The starting design is a 126-residue nanobody set against a Knr4/Smi1-like domain-containing protein from Acidovorax. Every structure here, and every gain, loss or tie in binding, is computed rather than measured.

Target: MALPTTESFVAAAEDQLGLALPPWLRVRLMQANGGTLEAEGEYWELFSVPDTRDRKHITRSATHILGETAAAREWTGFPPQAIAIASNGGGDYLILLPDEQAPSRLHDRPFIWLHGVDEAPVQIDVPMPP

Starting design: DVQLVESGGGLVQAGGSLRLSCAASGFTVSSSYLYWGRQAPGKGREWVSGIFGPDGRTAYASSVKGRFTISRDNAKNTLYLQMNNLKPEDTALYYCVKRDVIRTSSGTIKRIKIYWGQGTQVTVSS

Predicted structure:
Amino acid sequence: MALPTTESFVAAAEDQLGLALPPWLRVRLMQANGGTLEAEGEYWELFSVPDTRDRKHITRSATHILGETAAAREWTGFPPQAIAIASNGGGDYLILLPDEQAPSRLHDRPFIWLHGVDEAPVQIDVPMPP
Amino acid sequence: DVQLVESGGGLVQAGGSLRLSCAASGFTVSSSYLYWGRQAPGKGREWVSGIFGPDGRTAYASSVKGRFTISRDNAKNTLYLQMNNLKPEDTALYYCVKRDVIRTSSGTIKRIKIYWGQGTQVTVSS
Repeated sequence: MALPTTESFVAAAEDQLGLALPPWLRVRLMQANGGTLEAEGEYWELFSVPDTRDRKHITRSATHILGETAAAREWTGFPPQAIAIASNGGGDYLILLPDEQAPSRLHDRPFIWLHGVDEAPVQIDVPMPP
Repeated sequence: DVQLVESGGGLVQAGGSLRLSCAASGFTVSSSYLYWGRQAPGKGREWVSGIFGPDGRTAYASSVKGRFTISRDNAKNTLYLQMNNLKPEDTALYYCVKRDVIRTSSGTIKRIKIYWGQGTQVTVSS
């Protein structure tokens, strides 16, 4: 079960990314820093933001957006500006792209990037709020 | 029924080699999206290598490129991972995966379905 995190740890991750996360994701991460996200009839493992307050939080936030995005960008066809926020365990990612109207923030509607297909990412609706 | 059964894991010294097998039933490996994943103790799942569709296009994680080779034997309906020059950091539970993408007639993703094998343990001693 994922532990909650604080606004300050979310903000620190945004500073390192140079991009603001969408409000739905900020709220979701503060409630549970990781865990399961349901989208498009499938379960996704949401990546955390680093939470460095103690050893337990460091361990529980080790699979985080910064590290997973860096790894994903090594894949052929992964968009270079994309931020990976979740994995389905099948090699696919939920990603966010910068908002063309406000490039310092990520657009709130995510995309699915399918590994191993020569296709553009597919935009989906914002995952269901609580 | 889709089934995936891994074998070939074991204990090996650093620098050694292993060949993993994934016996498939309920579908044809030659036309499928298949991959090997691994999970090290206390870590998240890592995508290792995939082989895709009829043309057999392959991809590798940077940490294994040049050392691991994915292949398939269509007659035996089996997926393989040849692992050479093994390192202690390759220690993990290795599992094979079938990923299906189900689409509407317009091409929109309707469902992603993932089938997992049970995994086979690989332990690399230094």

Numbering runs sequentially along each chain, not by an antibody scheme. The binder's CDR1, CDR2 and framework surround two target loops, Asn88 to Gly91 and His115 to Val117, with the binder's Trp47 bridging them and reaching the target's Trp75. CDR3 lies across the neighboring strands, meeting both hydrophobic and acidic side chains.

The binder's Phe52, in CDR2, rests against the target's His115 and Gly116. Is predicted binding lower or higher after Phe52 to Tyr? Far lower. The design has no reliable pose, so the starting design remains the current lead. Tyrosine adds only a hydroxyl, which may be hard to accommodate here.

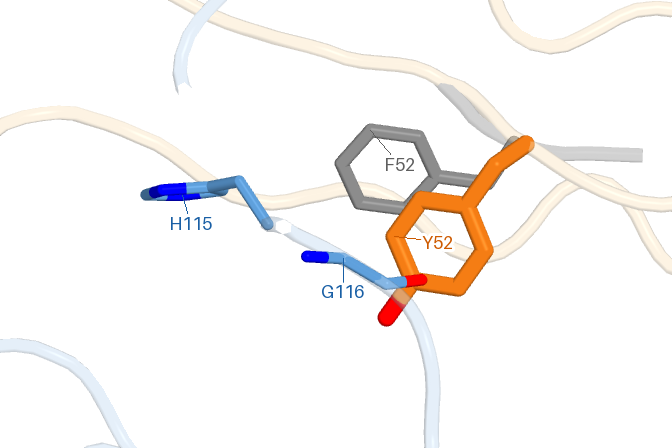
Phe52 to Tyr, with the old side chain in gray, the new one in orange and the target's His115 and Gly116 in blue. These views use one predicted model apiece and draw its polar contacts as dashes; the text follows the consensus of the predictions, so the two can differ.

Is binding impaired by Ser106 to Gly, at a CDR3 position with no lasting target contact? No, it's predicted to be preserved. Glycine makes no lasting contact either, which probably explains the tie. The replacement is not carried forward.

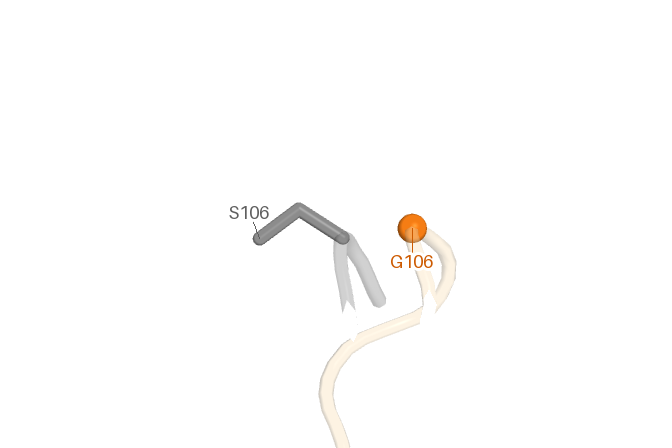
Ser106 to Gly, with no target residue near enough to draw.

Arg103, in CDR3, forms a salt bridge with the target's Glu119. Arg103 to Asp: keep or toss? Toss; predicted binding worsens sharply, and no convincing pose emerges. A negative charge facing the glutamate likely turns attraction into repulsion.

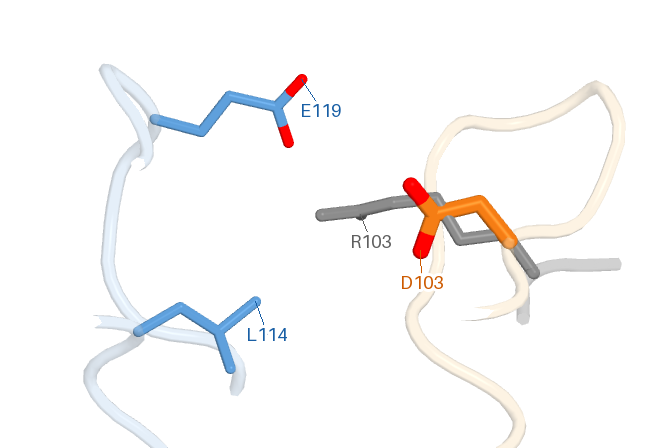
Arg103 to Asp beside the target's Leu114 and Glu119.

Does binding fall or rise with Phe52 to His, which changes the binder's ring against the target's His115 and Gly116? It falls steeply in the prediction, and the binder's placement becomes uncertain. Histidine is aromatic but smaller and more polar, which suggests that a ring alone is not enough.

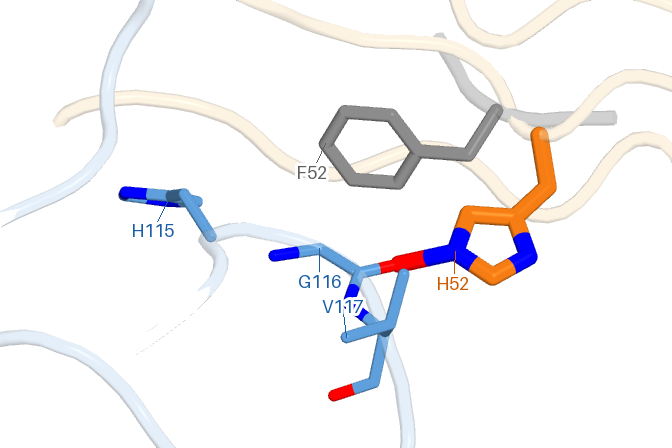
Phe52 to His beside the target's His115, Gly116 and Val117.

CDR3's Arg99 lies against the target's Asp92, forms a salt bridge with it, and hydrogen-bonds to the target's His115 backbone. Is binding impaired by Arg99 to Lys? Yes, the model has it badly impaired, with no dependable pose. Lysine keeps the charge but probably cannot span both partners as arginine's broad guanidinium group does.

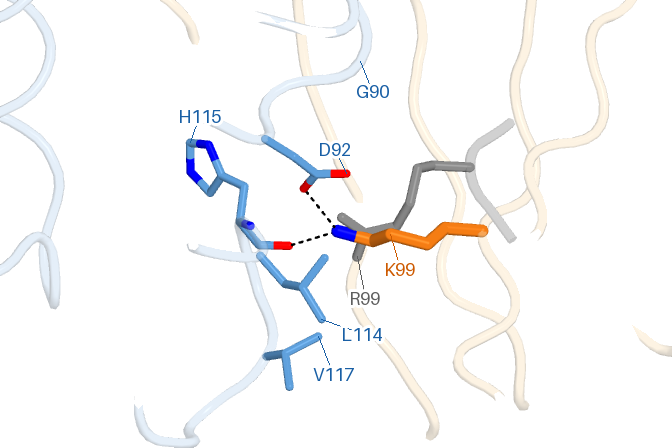
Arg99 to Lys among the target's Gly90, Asp92, Leu114, His115 and Val117.

The binder's Ile112, in CDR3, nestles against the target's Trp44 and the target's own Ile112. Ile112 to Val: keep or toss? Toss; computed binding is much worse, and the complex cannot be placed with confidence. Valine is just one carbon smaller, so this hydrophobic patch may need to be filled closely.

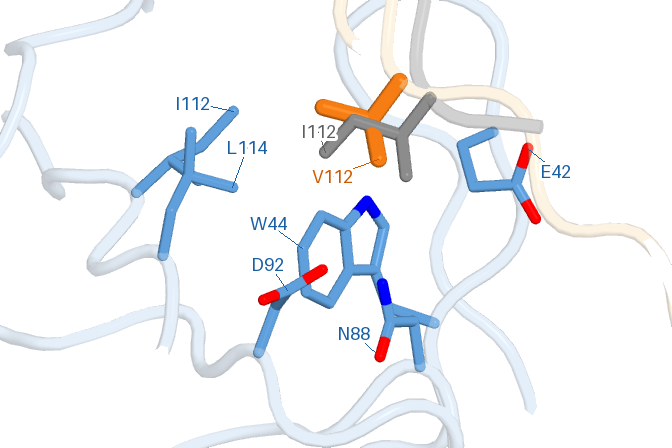
The binder's Ile112 to Val, with target residues including Trp44, Ile112 and Leu114.

Arg111, also in CDR3, only grazes the target's Glu40 and Gly41. Is predicted binding lower or higher after Arg111 to Thr? Much lower, with no trustworthy pose. Such faint contacts don't explain the loss, though the arginine might support the loop's shape or complement the acidic surface nearby.

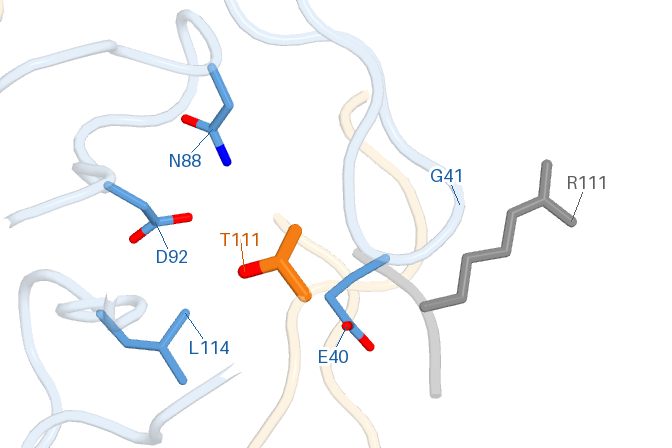
Arg111 to Thr, laid onto the earlier design's pose, with target residues including Glu40 and Gly41.

Further along CDR3, Ile114 leans on the target's Asn88. Is binding impaired by Ile114 to Asn? Not at all; it's predicted to be enhanced, and this design becomes the current lead. Asn114 hydrogen-bonds to the target's Asp92, and an amide plausibly suits these polar neighbors better than a hydrocarbon does.

The interface also shifts. The binder's Trp47 and Val97 gain contact with the target's Gly89 and Gly90 respectively, and the binder's Tyr95 hydrogen-bonds to the Gly89 backbone. In exchange, the binder's Ser62 loses its hydrogen bond to the target's Glu74, while its Arg99 and Val101 sit less snugly on the target's Asp92 and Leu114.

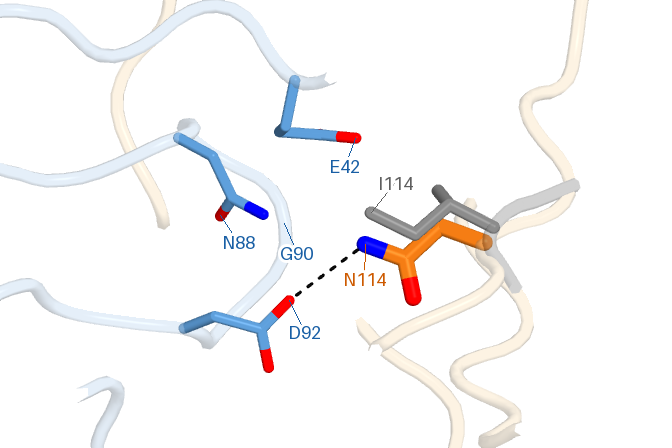
Ile114 to Asn, with the old binder laid onto the new pose, near the target's Glu42, Asn88, Gly90 and Asp92.

In the current lead, Phe52 still covers the target's His115 and Gly116. Phe52 to Tyr on this background: keep or toss? Toss; modelled binding again drops heavily, leaving no reliable pose. The shifted interface seems no more welcoming to the hydroxyl.

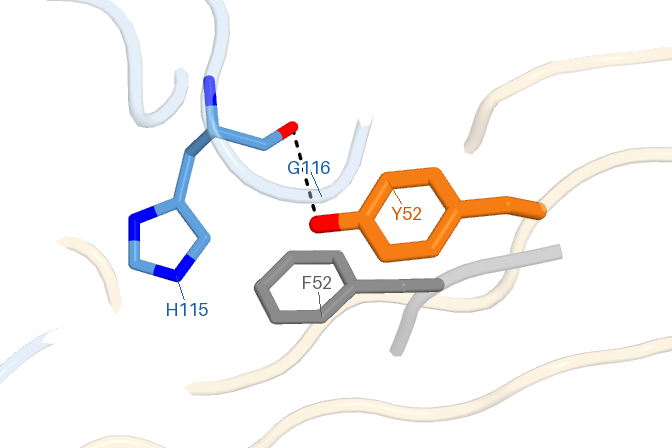
Phe52 to Tyr beside the target's His115 and Gly116.

CDR3's Val101 now just brushes the target's Leu114. Is binding lower or higher after Val101 to Gly? Far lower, by the prediction, and the pose is unresolved. The light contact hardly accounts for that, but glycine's flexibility could loosen the stretch carrying the binder's Arg99 and Arg103.

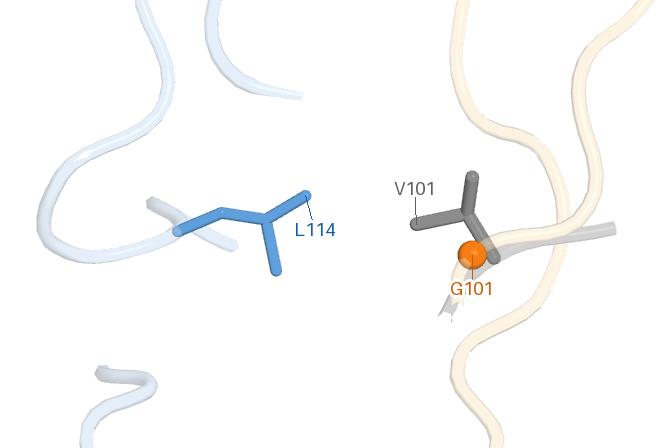
Val101 to Gly beside the target's Leu114.

Lys110, in CDR3, makes only glancing contact with the target's Val122. Does Lys110 to Val impair binding? Yes, predicted binding is severely impaired. The valine skims the target's Glu40, the binder's Trp47 gains contact with the target's Gly90, and the binder's Ile112 loses contact with the target's Asp92. These small changes leave so large a loss unexplained, although removing a positive charge near an acidic surface may contribute.

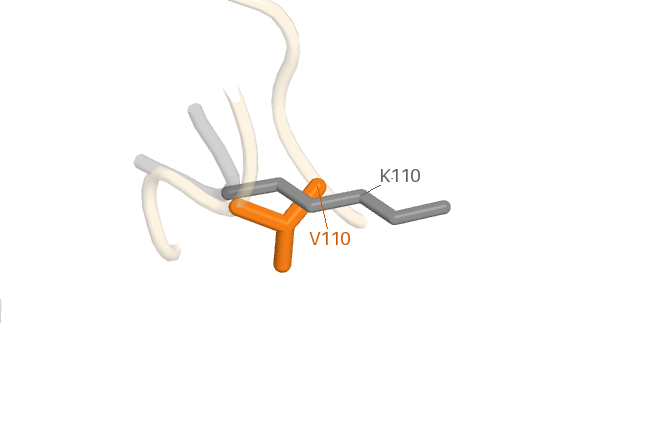
Lys110 to Val, with no target residue close enough to show.

The binder's Arg99 retains its salt bridge to the target's Asp92 and its hydrogen bond to the His115 backbone, and also lies along the target's Leu114. Arg99 to Tyr: keep or toss? Toss; expected binding is far worse, and no credible pose appears. With lysine also disfavored, the position seems to need both arginine's charge and its shape.

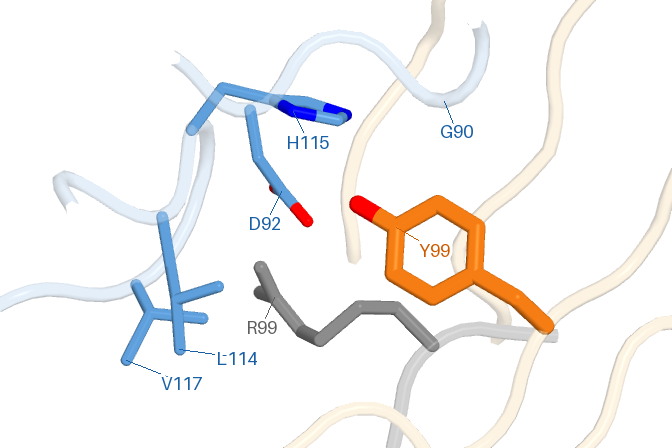
Arg99 to Tyr among the target's Gly90, Asp92, Leu114, His115 and Val117.

Is predicted binding lower or higher after Phe52 to Ala, which takes the binder's ring away from the target's His115 and Gly116? Much lower, and the binder finds no clear placement. A methyl group presumably covers too little of this loop.

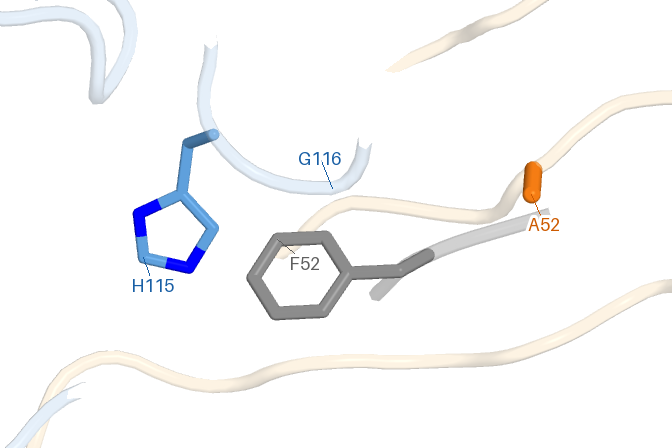
Phe52 to Ala beside the target's His115 and Gly116.

In CDR1, Tyr33 sits against the target's Gly116 and Val117. Is binding impaired by Tyr33 to Val? Yes, it's impaired in the model. Valine keeps no consistent contact with the target, probably because it is too short to reach the loop.

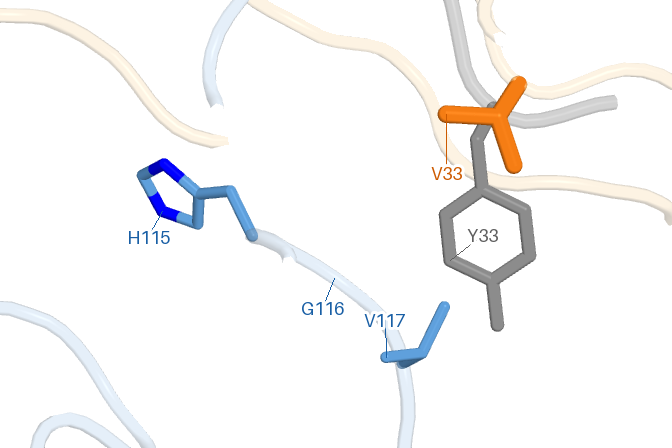
Tyr33 to Val near the target's His115, Gly116 and Val117.

Tyr35, also in CDR1, presses on the target's Gly90 and Gly91 and hydrogen-bonds to its His115 backbone. Tyr35 to Ser: keep or toss? Keep; predicted binding improves, and Ser35 joins Asn114 in the current lead. The serine hydrogen-bonds to the target's Gly90 backbone, while the binder's Trp47 and Trp116 gain contact with the target's Gly90 and Asn88 respectively. Glycines leave their backbone accessible, and a small hydroxyl side chain may exploit that while letting the framework settle closer.

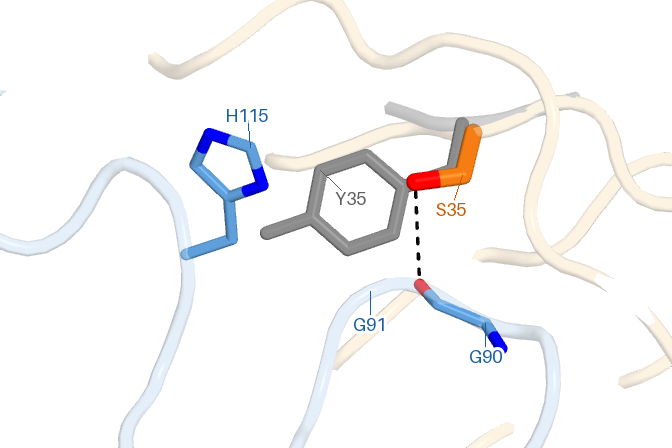
Tyr35 to Ser beside the target's Gly90, Gly91 and His115.

With Ser35 in place, the binder's Phe52 still meets the target's His115 and Gly116. Is computed binding lower or higher after Phe52 to Ser? Lower. Serine scarcely reaches Gly116, and the binder's Arg57 loses its hydrogen bond to that residue's backbone. The binder's Tyr33 trades the target's Val117 for His115. Losing the ring's broad contact is again the likely cost.

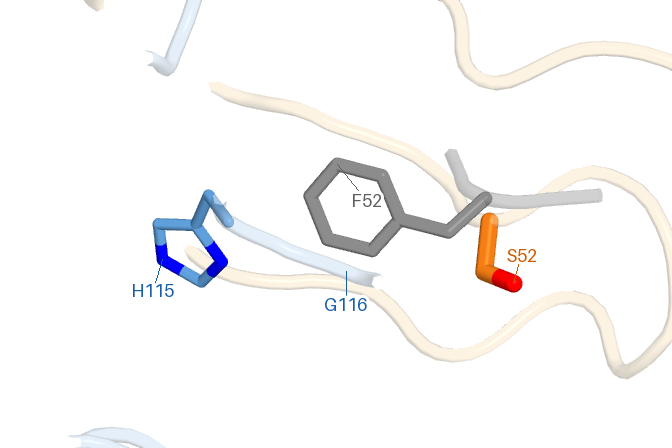
Phe52 to Ser beside the target's His115 and Gly116.

Is binding impaired by Phe52 to Lys, which swaps the ring on the target's His115 and Gly116 for a charged chain? Yes, greatly, according to the prediction. Lysine still touches Gly116 and forms a salt bridge with the target's Asp118. However, the His115 contact goes, as do the hydrogen bonds from the binder's Arg57 and Tyr60 to the target's Gly116 and Trp75. The new charge pair apparently cannot make up for a flat, nonpolar ring.

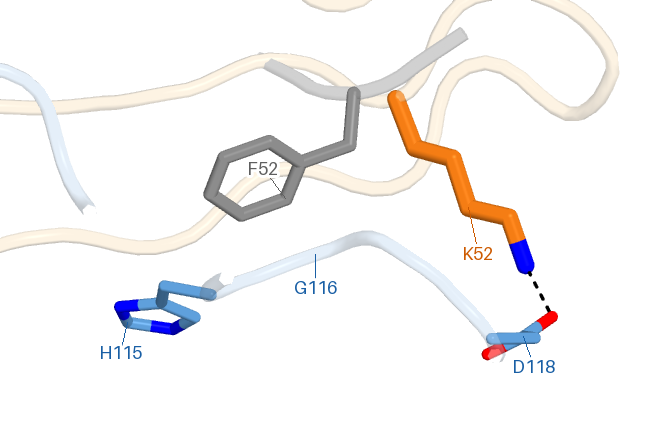
Phe52 to Lys near the target's His115, Gly116 and Asp118.

Ala59, in CDR2, touches the target's His115. Ala59 to Ser: keep or toss? Keep; modelled binding improves, making this the current lead. Serine preserves the contact and adds a hydrogen bond to His115, a likely benefit for very little extra bulk. The binder's Arg45 and Arg99 also gain hydrogen bonds to the target's backbone at Asn88 and Gly90 respectively, and Arg99 now rests on the target's Gly91 instead of Leu114.

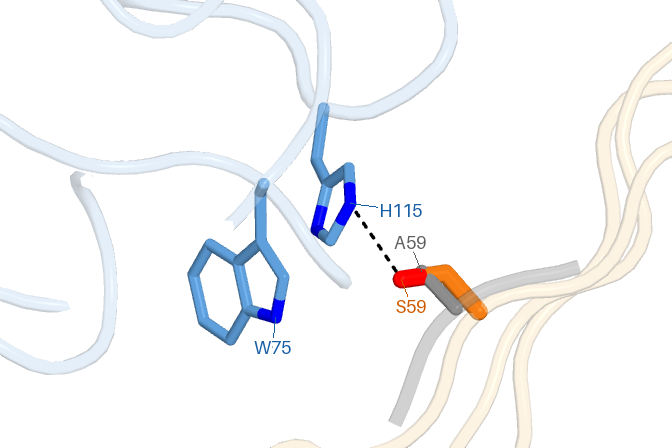
Ala59 to Ser beside the target's Trp75 and His115.

The best design overall combines Tyr35 to Ser, Ala59 to Ser and Ile114 to Asn. It is predicted to bind far better than the starting design, and its interface is modelled with confidence.

Final design: DVQLVESGGGLVQAGGSLRLSCAASGFTVSSSYLSWGRQAPGKGREWVSGIFGPDGRTSYASSVKGRFTISRDNAKNTLYLQMNNLKPEDTALYYCVKRDVIRTSSGTIKRIKNYWGQGTQVTVSS

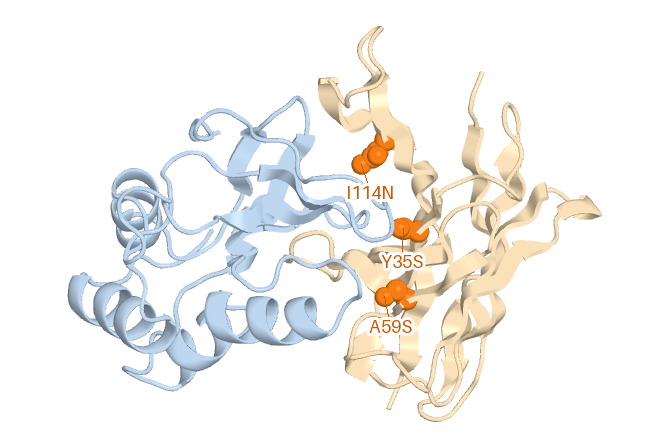
The whole final complex, with the target in pale blue, the binder in pale orange and the side chains that differ from the start as orange spheres.

So what does this target want from a binder? The predictions favor compact hydrogen-bonding side chains at its polar spots: Ser35 for the target's Gly90 backbone, Ser59 for its His115 and Asn114 for its Asp92. They also favor keeping the binder's Phe52 and Tyr33 over the target's His115 to Val117 loop, arginines at 99 and 103 opposite the target's Asp92 and Glu119, and isoleucine at 112 on the hydrophobic patch around the target's Trp44. The framework's Trp47 and Trp116 cover the glycine-rich loop, though no replacement tests them.

The predictions argue against replacing the binder's Phe52, even with another aromatic residue, and against assuming that arginine to lysine or isoleucine to valine is harmless at a close contact. They also favor leaving the binder's Val101, Lys110 and Arg111 in place, since these CDR3 residues appear to matter far more than their light contacts suggest.